User: A methionine lies among leucines on a helical face of RadC, a DNA repair protein from Desulfovibrio, with charged side chains nearby. A nanobody is modelled against that face.

The target is: MARHAAAPLLQGKEIATPQAVAEMARARLAGSQQEECWLAMVNAGNRLMAWERLRQGNVESVPLLPRDVLEPALRYKASGIILVHNHPGGQTRPSQPDIIFTNTVRELAVNMGLRFLDHVIVTDNGCYSICQCRHL

The starting nanobody is: QVQLVESGGGLVRPGGSLRLSCAASGSISSLFSVGWYRQAPGKQRELVARILSSGFANYADSVKGRFTISRDNAKNAVYLQMNSLKPEDTAVYYCNAIRASGSVSKYWGQGTQVTVSS

Predicted structure:
């Protein structure tokens, strides 16, 4: 149930850039009361292959781990990934745990031959690119 | 520091089988992944198979369906069962581990030779 079909998600956009993915995610996560983390998986041409929910913040389960990101990417044979999560409180700036997690996932992705394109925070107030260190 | 020791290599005829073993000096359950790479003479090292701490395994297309990676956490060992071997599989096979506690660290074994020839 965490998986969504990729084709209708970008509505006429062929390239799943961090900006395009952020816009899609903001629309889909509008009004969400929970922190959710999603993974966009792209092919070598940066077209979206899959869009999966990795975690919901209120679920009693093990914490989101780097393997929870990389396993779907390997299963889909993705060329690149974009991480996305929302902050229900509207804060677009990343927390220190967000930054540490991003760095670990990026290093693992590189070691496994996978491009790490971005980690984007989306809120009703805007979107922030962790990798570009700027608002989108 | 994790030390990795490969064993099980050797000479085998086309169509034959071998089982490689990789023994780790520490707990493999704490490692992000353990896997096998190979390098033939004059070629770059390439992934063969890897298994994540979750048990998820992925394979190079050239070996899928013929090779199976498995792990035994109690023995701190990872195995590569290689069936239907071809001359193209001839290479030095290296065990690799990635640890992701804090920073990301990689470890390599010394390698074991696999030769497939008639």
């Amino acid at each position: 149930m965490a998986r969504h079909a990729a084709a209708p998600l970008l509505q006429g956009k062929e390239i799943a850039t961090p900006q395009a993915v952020a816009e899609m995610a903001r629309a889909r996560l509008a009004g969400s009361q929970q922190e959710e983390c999603w993974l966009a998986m792209v092919n070598a041409g940066n077209r979206l292959m899959a869009w999966e929910r990795l975690r919901q913040g209120n679920v009693e389960s093990v914490p989101l781990l780097p393997r929870d990101v990389l396993e779907p990417a390997l299963r889909y044979k993705a060329s690149g990934i974009i991480l996305v999560h929302n902050h229900p409180g509207g804060q677009t700036r990343p927390s220190q745990p967000d930054i540490i997690f991003t760095n670990t996932v990026r290093e693992l992705a590189v070691n496994m031959g996978l491009r790490f394109l971005d980690h984007v925070i989306v809120t009703d107030n805007g979107c922030y690119s962790i990798c570009q260190c700027r608002h989108l | 520091q994790v030390q990795l020791v490969e064993s099980g290599g050797g000479l085998v005829r086309p169509g034959g089988s071998l089982r490689l073993s990789c023994a780790a000096s520490g707990s493999i359950s704490s490692l992000f992944s353990v896997g096998w790479y190979r390098q033939a003479p004059g070629k770059q090292r390439e992934l063969v198979a890897r298994i994540l701490s979750s048990g998820f395994a992925n394979y190079a297309d050239s070996v899928k369906g013929r090779f199976t990676i498995s792990r035994d956490n109690a023995k701190n060992a990872v195995y590569l069962q290689m069936n239907s071997l071809k001359p193209e599989d001839t290479a030095v096979y290296y065990c690799n581990a990635i640890r992701a506690s804090g920073s990301v660290s990689k470890y390599w074994g010394q390698g074991t030779q696999v030769t497939v020839s008639s």

How should I read the answers?

Reply: Every structure and binding effect here is computed, not measured. Each variant is compared with the working design, the best so far. Residues are numbered sequentially, not by an antibody scheme.

User: Claim: the R50K variant binds better than the starting design. Agree or disagree?

Reply: Disagree; it is predicted to bind far worse. The binder's Arg50, in CDR2, lies against the target's Met112, and with lysine no reliable pose emerges. Charge is conserved, so arginine's reach or flat guanidinium group probably matters.

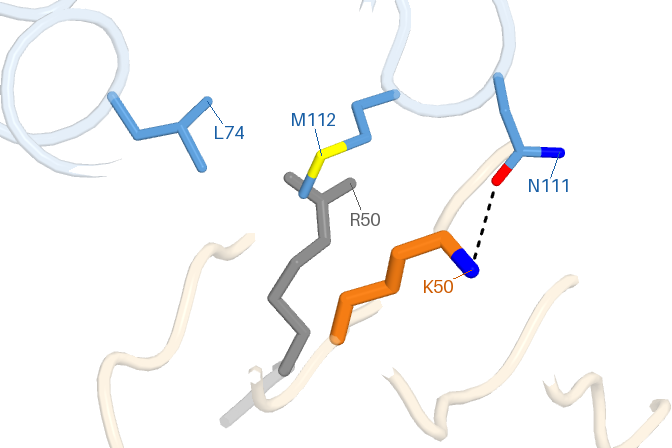
R50K beside target Leu74, Asn111 and Met112, with the old side chain gray, the new one orange and target residues blue. The close-ups each come from a single predicted structure, whose polar contacts are dashed; the text follows the consensus of the predictions, so the two can differ.

User: Does S53D improve or worsen binding?

Reply: It improves predicted binding. In CDR2, Ser53 hydrogen bonds to the target's Arg67, while aspartate forms a salt bridge with it. Pairing opposite charges likely explains the gain, and Asp53 joins the working design.

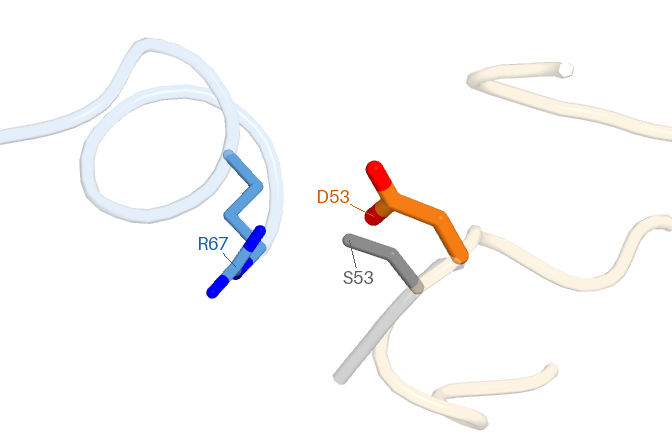
S53D with target Arg67.

User: Classify binding with S103K as increased, decreased or unchanged.

Reply: Essentially unchanged in the model. CDR3's Ser103 only grazes the target's Glu107, and lysine finds no lasting partner despite its complementary charge. A hydrogen bond from the binder's Tyr59 backbone to the target's Lys77 also disappears. Serine stays.

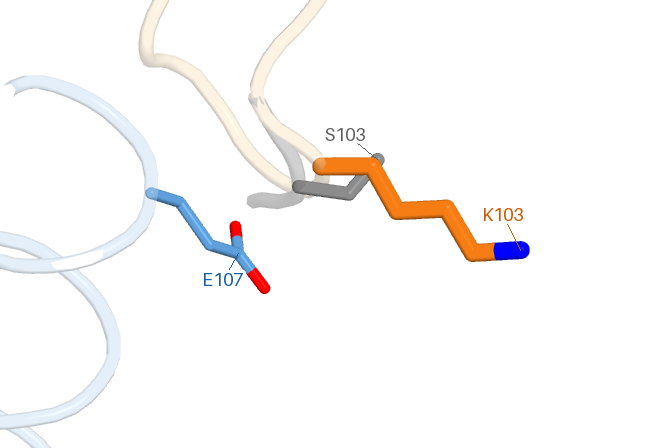
S103K with target Glu107.

User: Is binding impaired by I98L?

Reply: No, it is predicted to be enhanced. CDR3's Ile98 rests on the target's Asn111, whereas leucine also reaches Leu108 and Met112. Branching farther from the backbone seems to suit this greasy patch. Elsewhere, the binder's Phe32 gains the target's Pro66, its Lys106 trades a hydrogen bond to Asn111's backbone for one to the side chain, and the Tyr59 bond is lost. Leu98 is kept.

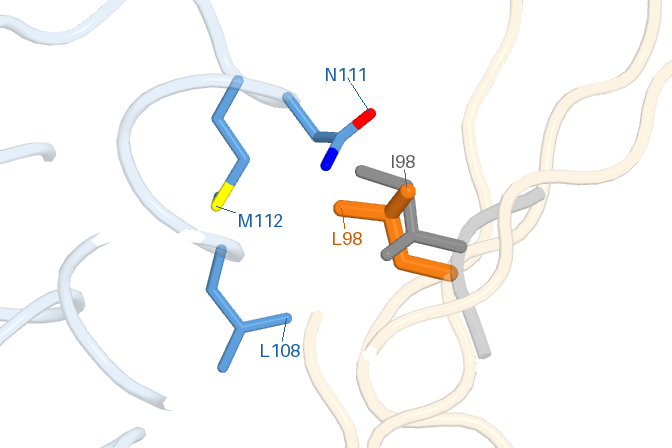
I98L with target Leu108, Asn111 and Met112.

User: What is your verdict on R50F+S54T+N58D+S103E: help, hindrance or neither?

Reply: A large predicted hindrance, with no dependable pose. The variant alters Arg50, which touches the target's Met112, and Ser54, which hydrogen bonds to its Glu71; the binder's Asn58 and Ser103 are peripheral. Losing Arg50 is a suspect, given R50K, but the four changes cannot be separated. None is kept.

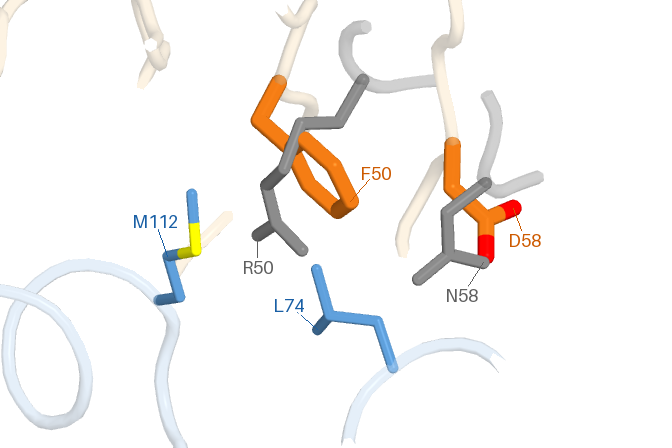
R50F and N58D with target Leu74 and Met112.

User: Claim: S33A outbinds the working design. Agree?

Reply: Disagree; the two are computed to be about equal. Neither serine nor alanine at this CDR1 position holds a contact with the target, so the hydroxyl appears dispensable. The working design stands.

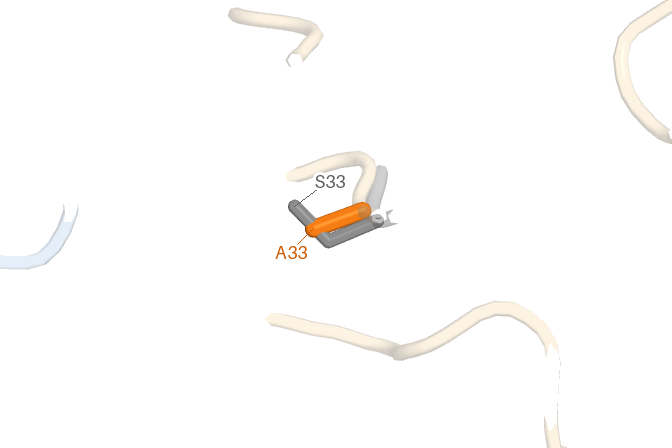
S33A, with no target residue close enough to draw.

User: Can you tell me whether F32M+Y59N+S103Q+V104A improves or worsens binding?

Reply: It greatly worsens predicted binding, and the complex cannot be placed with confidence. CDR1's Phe32 normally nestles against the target's Pro66, Arg67, Leu70, Leu108 and Met112. CDR3's Val104 covers the target's Glu107 and Leu108, with a backbone hydrogen bond to Glu107. Losing the ring and trimming the valine plausibly cost more than altering the binder's marginal Tyr59 and Ser103, though nothing isolates them. The variant is dropped.

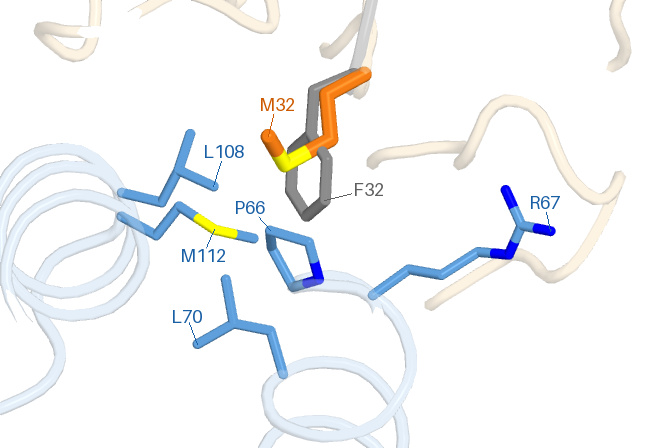
F32M, laid onto the earlier design's pose, with target Pro66, Arg67, Leu70, Leu108 and Met112.

User: How would you classify K106S: increased, decreased or unchanged binding?

Reply: Unchanged, by prediction. CDR3's Lys106 leans on the target's Asn111 and hydrogen bonds to it, while serine just brushes it. That interaction seems to be worth little, perhaps because water competes for it. Lysine remains for now.

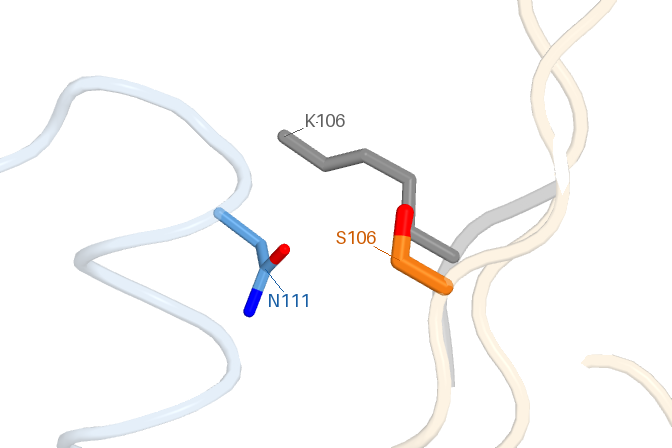
K106S with target Asn111.

User: Does F56W+Y59K+L98M+G102K impair binding?

Reply: Yes, severely, in the model, which finds no trustworthy pose. CDR2's Phe56 lies across the target's Glu71, Leu74 and Arg75, where tryptophan may be too bulky. Methionine may fit the greasy patch less snugly than Leu98. The binder's Gly102 only skims the target's Thr104, and Tyr59 has no steady partner. Blame cannot be assigned, and nothing carries forward.

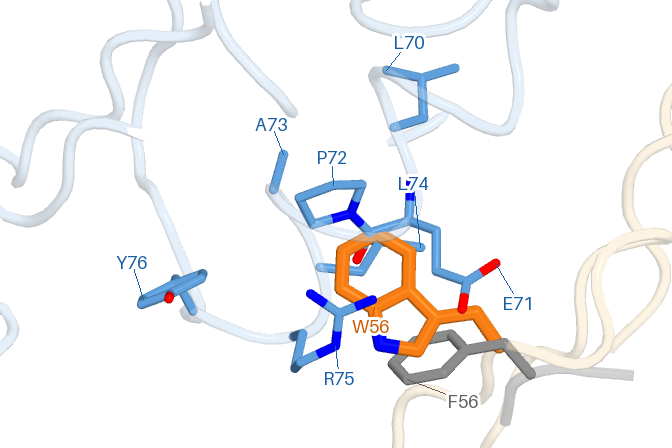
F56W, laid onto the earlier design's pose, with target residues Leu70 through Tyr76.

User: With Leu98 in place, is S103K a help, a hindrance or neither?

Reply: Neither, as modelled. Lysine, like serine, makes only glancing contact with the target's Glu107. A nearby opposite charge apparently earns nothing without a stable pairing, so Ser103 stays.

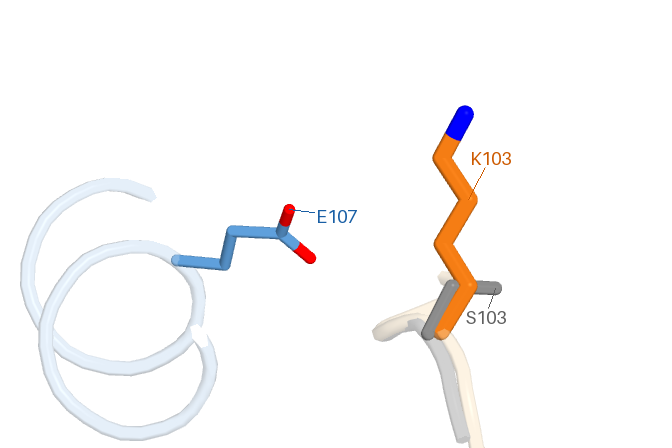
S103K with target Glu107.

User: Claim: L52V is a better binder than the working design. Agree or disagree?

Reply: Disagree; predicted binding is far worse. CDR2's Leu52 presses against the target's Glu71 and Leu74, but valine scarcely reaches Leu74 and Met112. The binder's Ser54 also loses its hydrogen bond to Glu71. The shorter side chain probably leaves a gap and unsettles the loop. Leucine is retained.

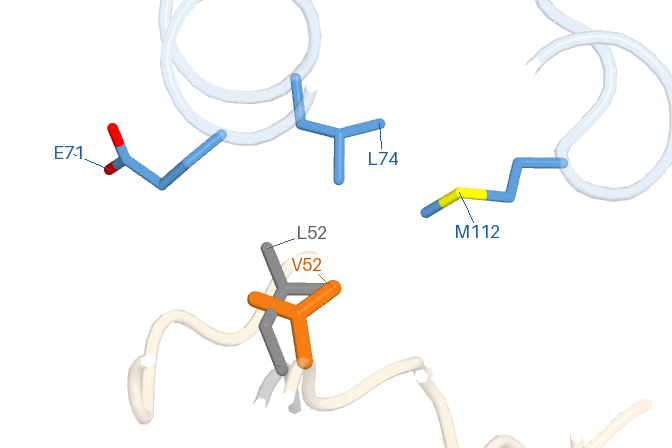
L52V with target Glu71, Leu74 and Met112.

User: Does K106T improve or worsen binding to the target?

Reply: Neither; it looks neutral in the prediction. Threonine keeps a hydrogen bond to the target's Asn111 but gives up lysine's packing there. Together with K106S, this suggests a tolerant position. The working design is unchanged.

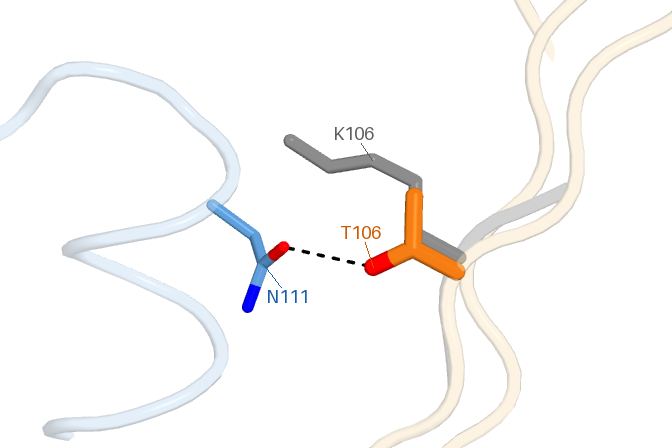
K106T with target Asn111.

User: Is binding increased, decreased or unchanged with F32H+D53G+G102M+V104P?

Reply: Sharply decreased, by computation, with no credible pose. Histidine brings polarity to Phe32's largely greasy seat, and glycine cannot make Asp53's salt bridge to the target's Arg67. Proline lacks a backbone NH and could disrupt Val104's hydrogen bond to the target's Glu107, while replacing Gly102 may strain CDR3. Any of these could contribute, and all are discarded.

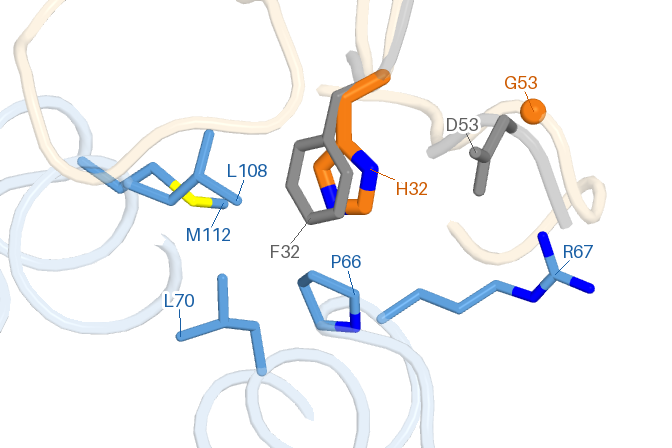
F32H and D53G, laid onto the earlier design's pose, with target Pro66, Arg67, Leu70, Leu108 and Met112.

User: Does binding suffer with F56H?

Reply: Yes, it is predicted to weaken. Histidine touches the same target residues as phenylalanine, Glu71, Leu74 and Arg75, so the contacts alone don't explain it. A smaller, more polar ring may cover the leucine and the charged residues' carbon stems less well. Phe56 stays.

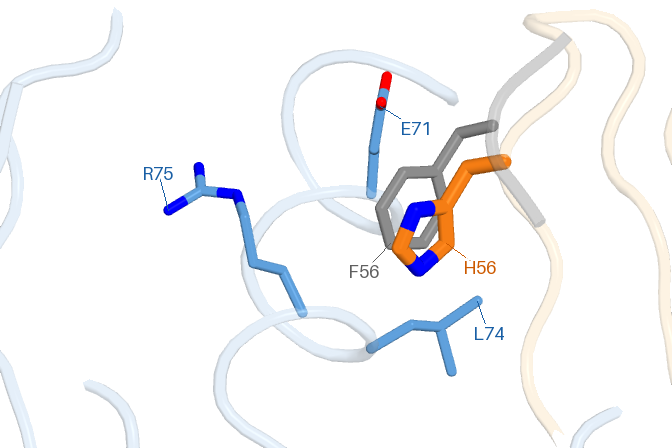
F56H with target Glu71, Leu74 and Arg75.

User: And your verdict on S33A+N58D+R99K+K106S: help, hindrance or neither?

Reply: A predicted help, and it becomes the working design. Binder positions 33 and 99 make no steady target contact before or after, position 58 still grazes the target's Leu74, and Ser106 gives up the hydrogen bond to its Asn111. These contacts don't account for the gain. S33A and K106S are each neutral alone, which points toward N58D, R99K or the combination, without singling any out.

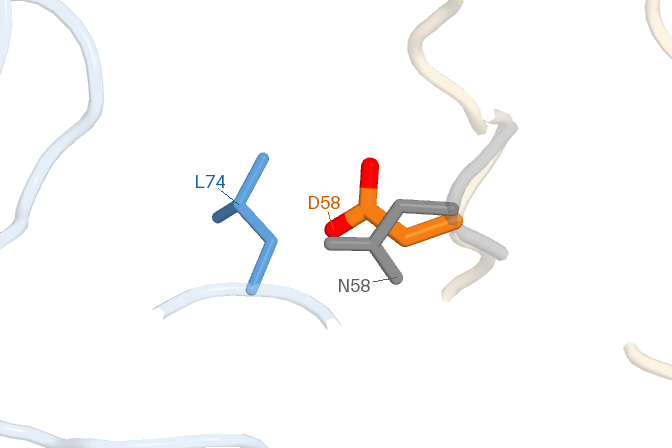
N58D with target Leu74.

User: Which design comes out best overall?

Reply: That one, carrying S33A+S53D+N58D+I98L+R99K+K106S. It is predicted to bind far better than the start, with a confidently modelled interface.

Its sequence is: QVQLVESGGGLVRPGGSLRLSCAASGSISSLFAVGWYRQAPGKQRELVARILDSGFADYADSVKGRFTISRDNAKNAVYLQMNSLKPEDTAVYYCNALKASGSVSSYWGQGTQVTVSS

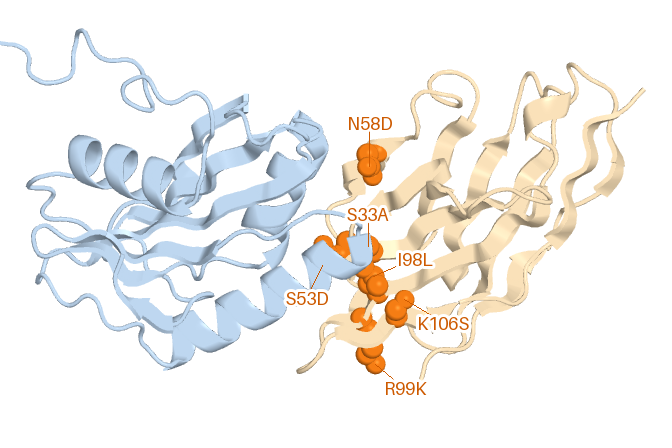
The final complex, with the target pale blue, the binder pale orange and side chains that differ from the start as orange spheres.

User: So what does this target want from a binder?

Reply: The predictions favor close nonpolar cover of the target's Leu70, Leu74, Leu108 and Met112, edged with matched polar partners. On the binder, leucine beats isoleucine at 98 and valine at 52, and phenylalanine beats histidine at 56. Phe32, Ala100 and Val104 complete the cover, though none is changed on its own.

The models also favor the binder's Arg50, which in the final design packs against the target's Leu74 and Met112 and hydrogen bonds to Met112's backbone. Aspartate at 53 pairs with the target's Arg67, and Ser54 supplies a hydroxyl for its Glu71. Binder positions 33, 103 and 106 tolerate the single changes tried.

The predictions argue against replacing Arg50, even with lysine, shortening Leu52, putting a more polar ring at 56, or altering several interface residues at once.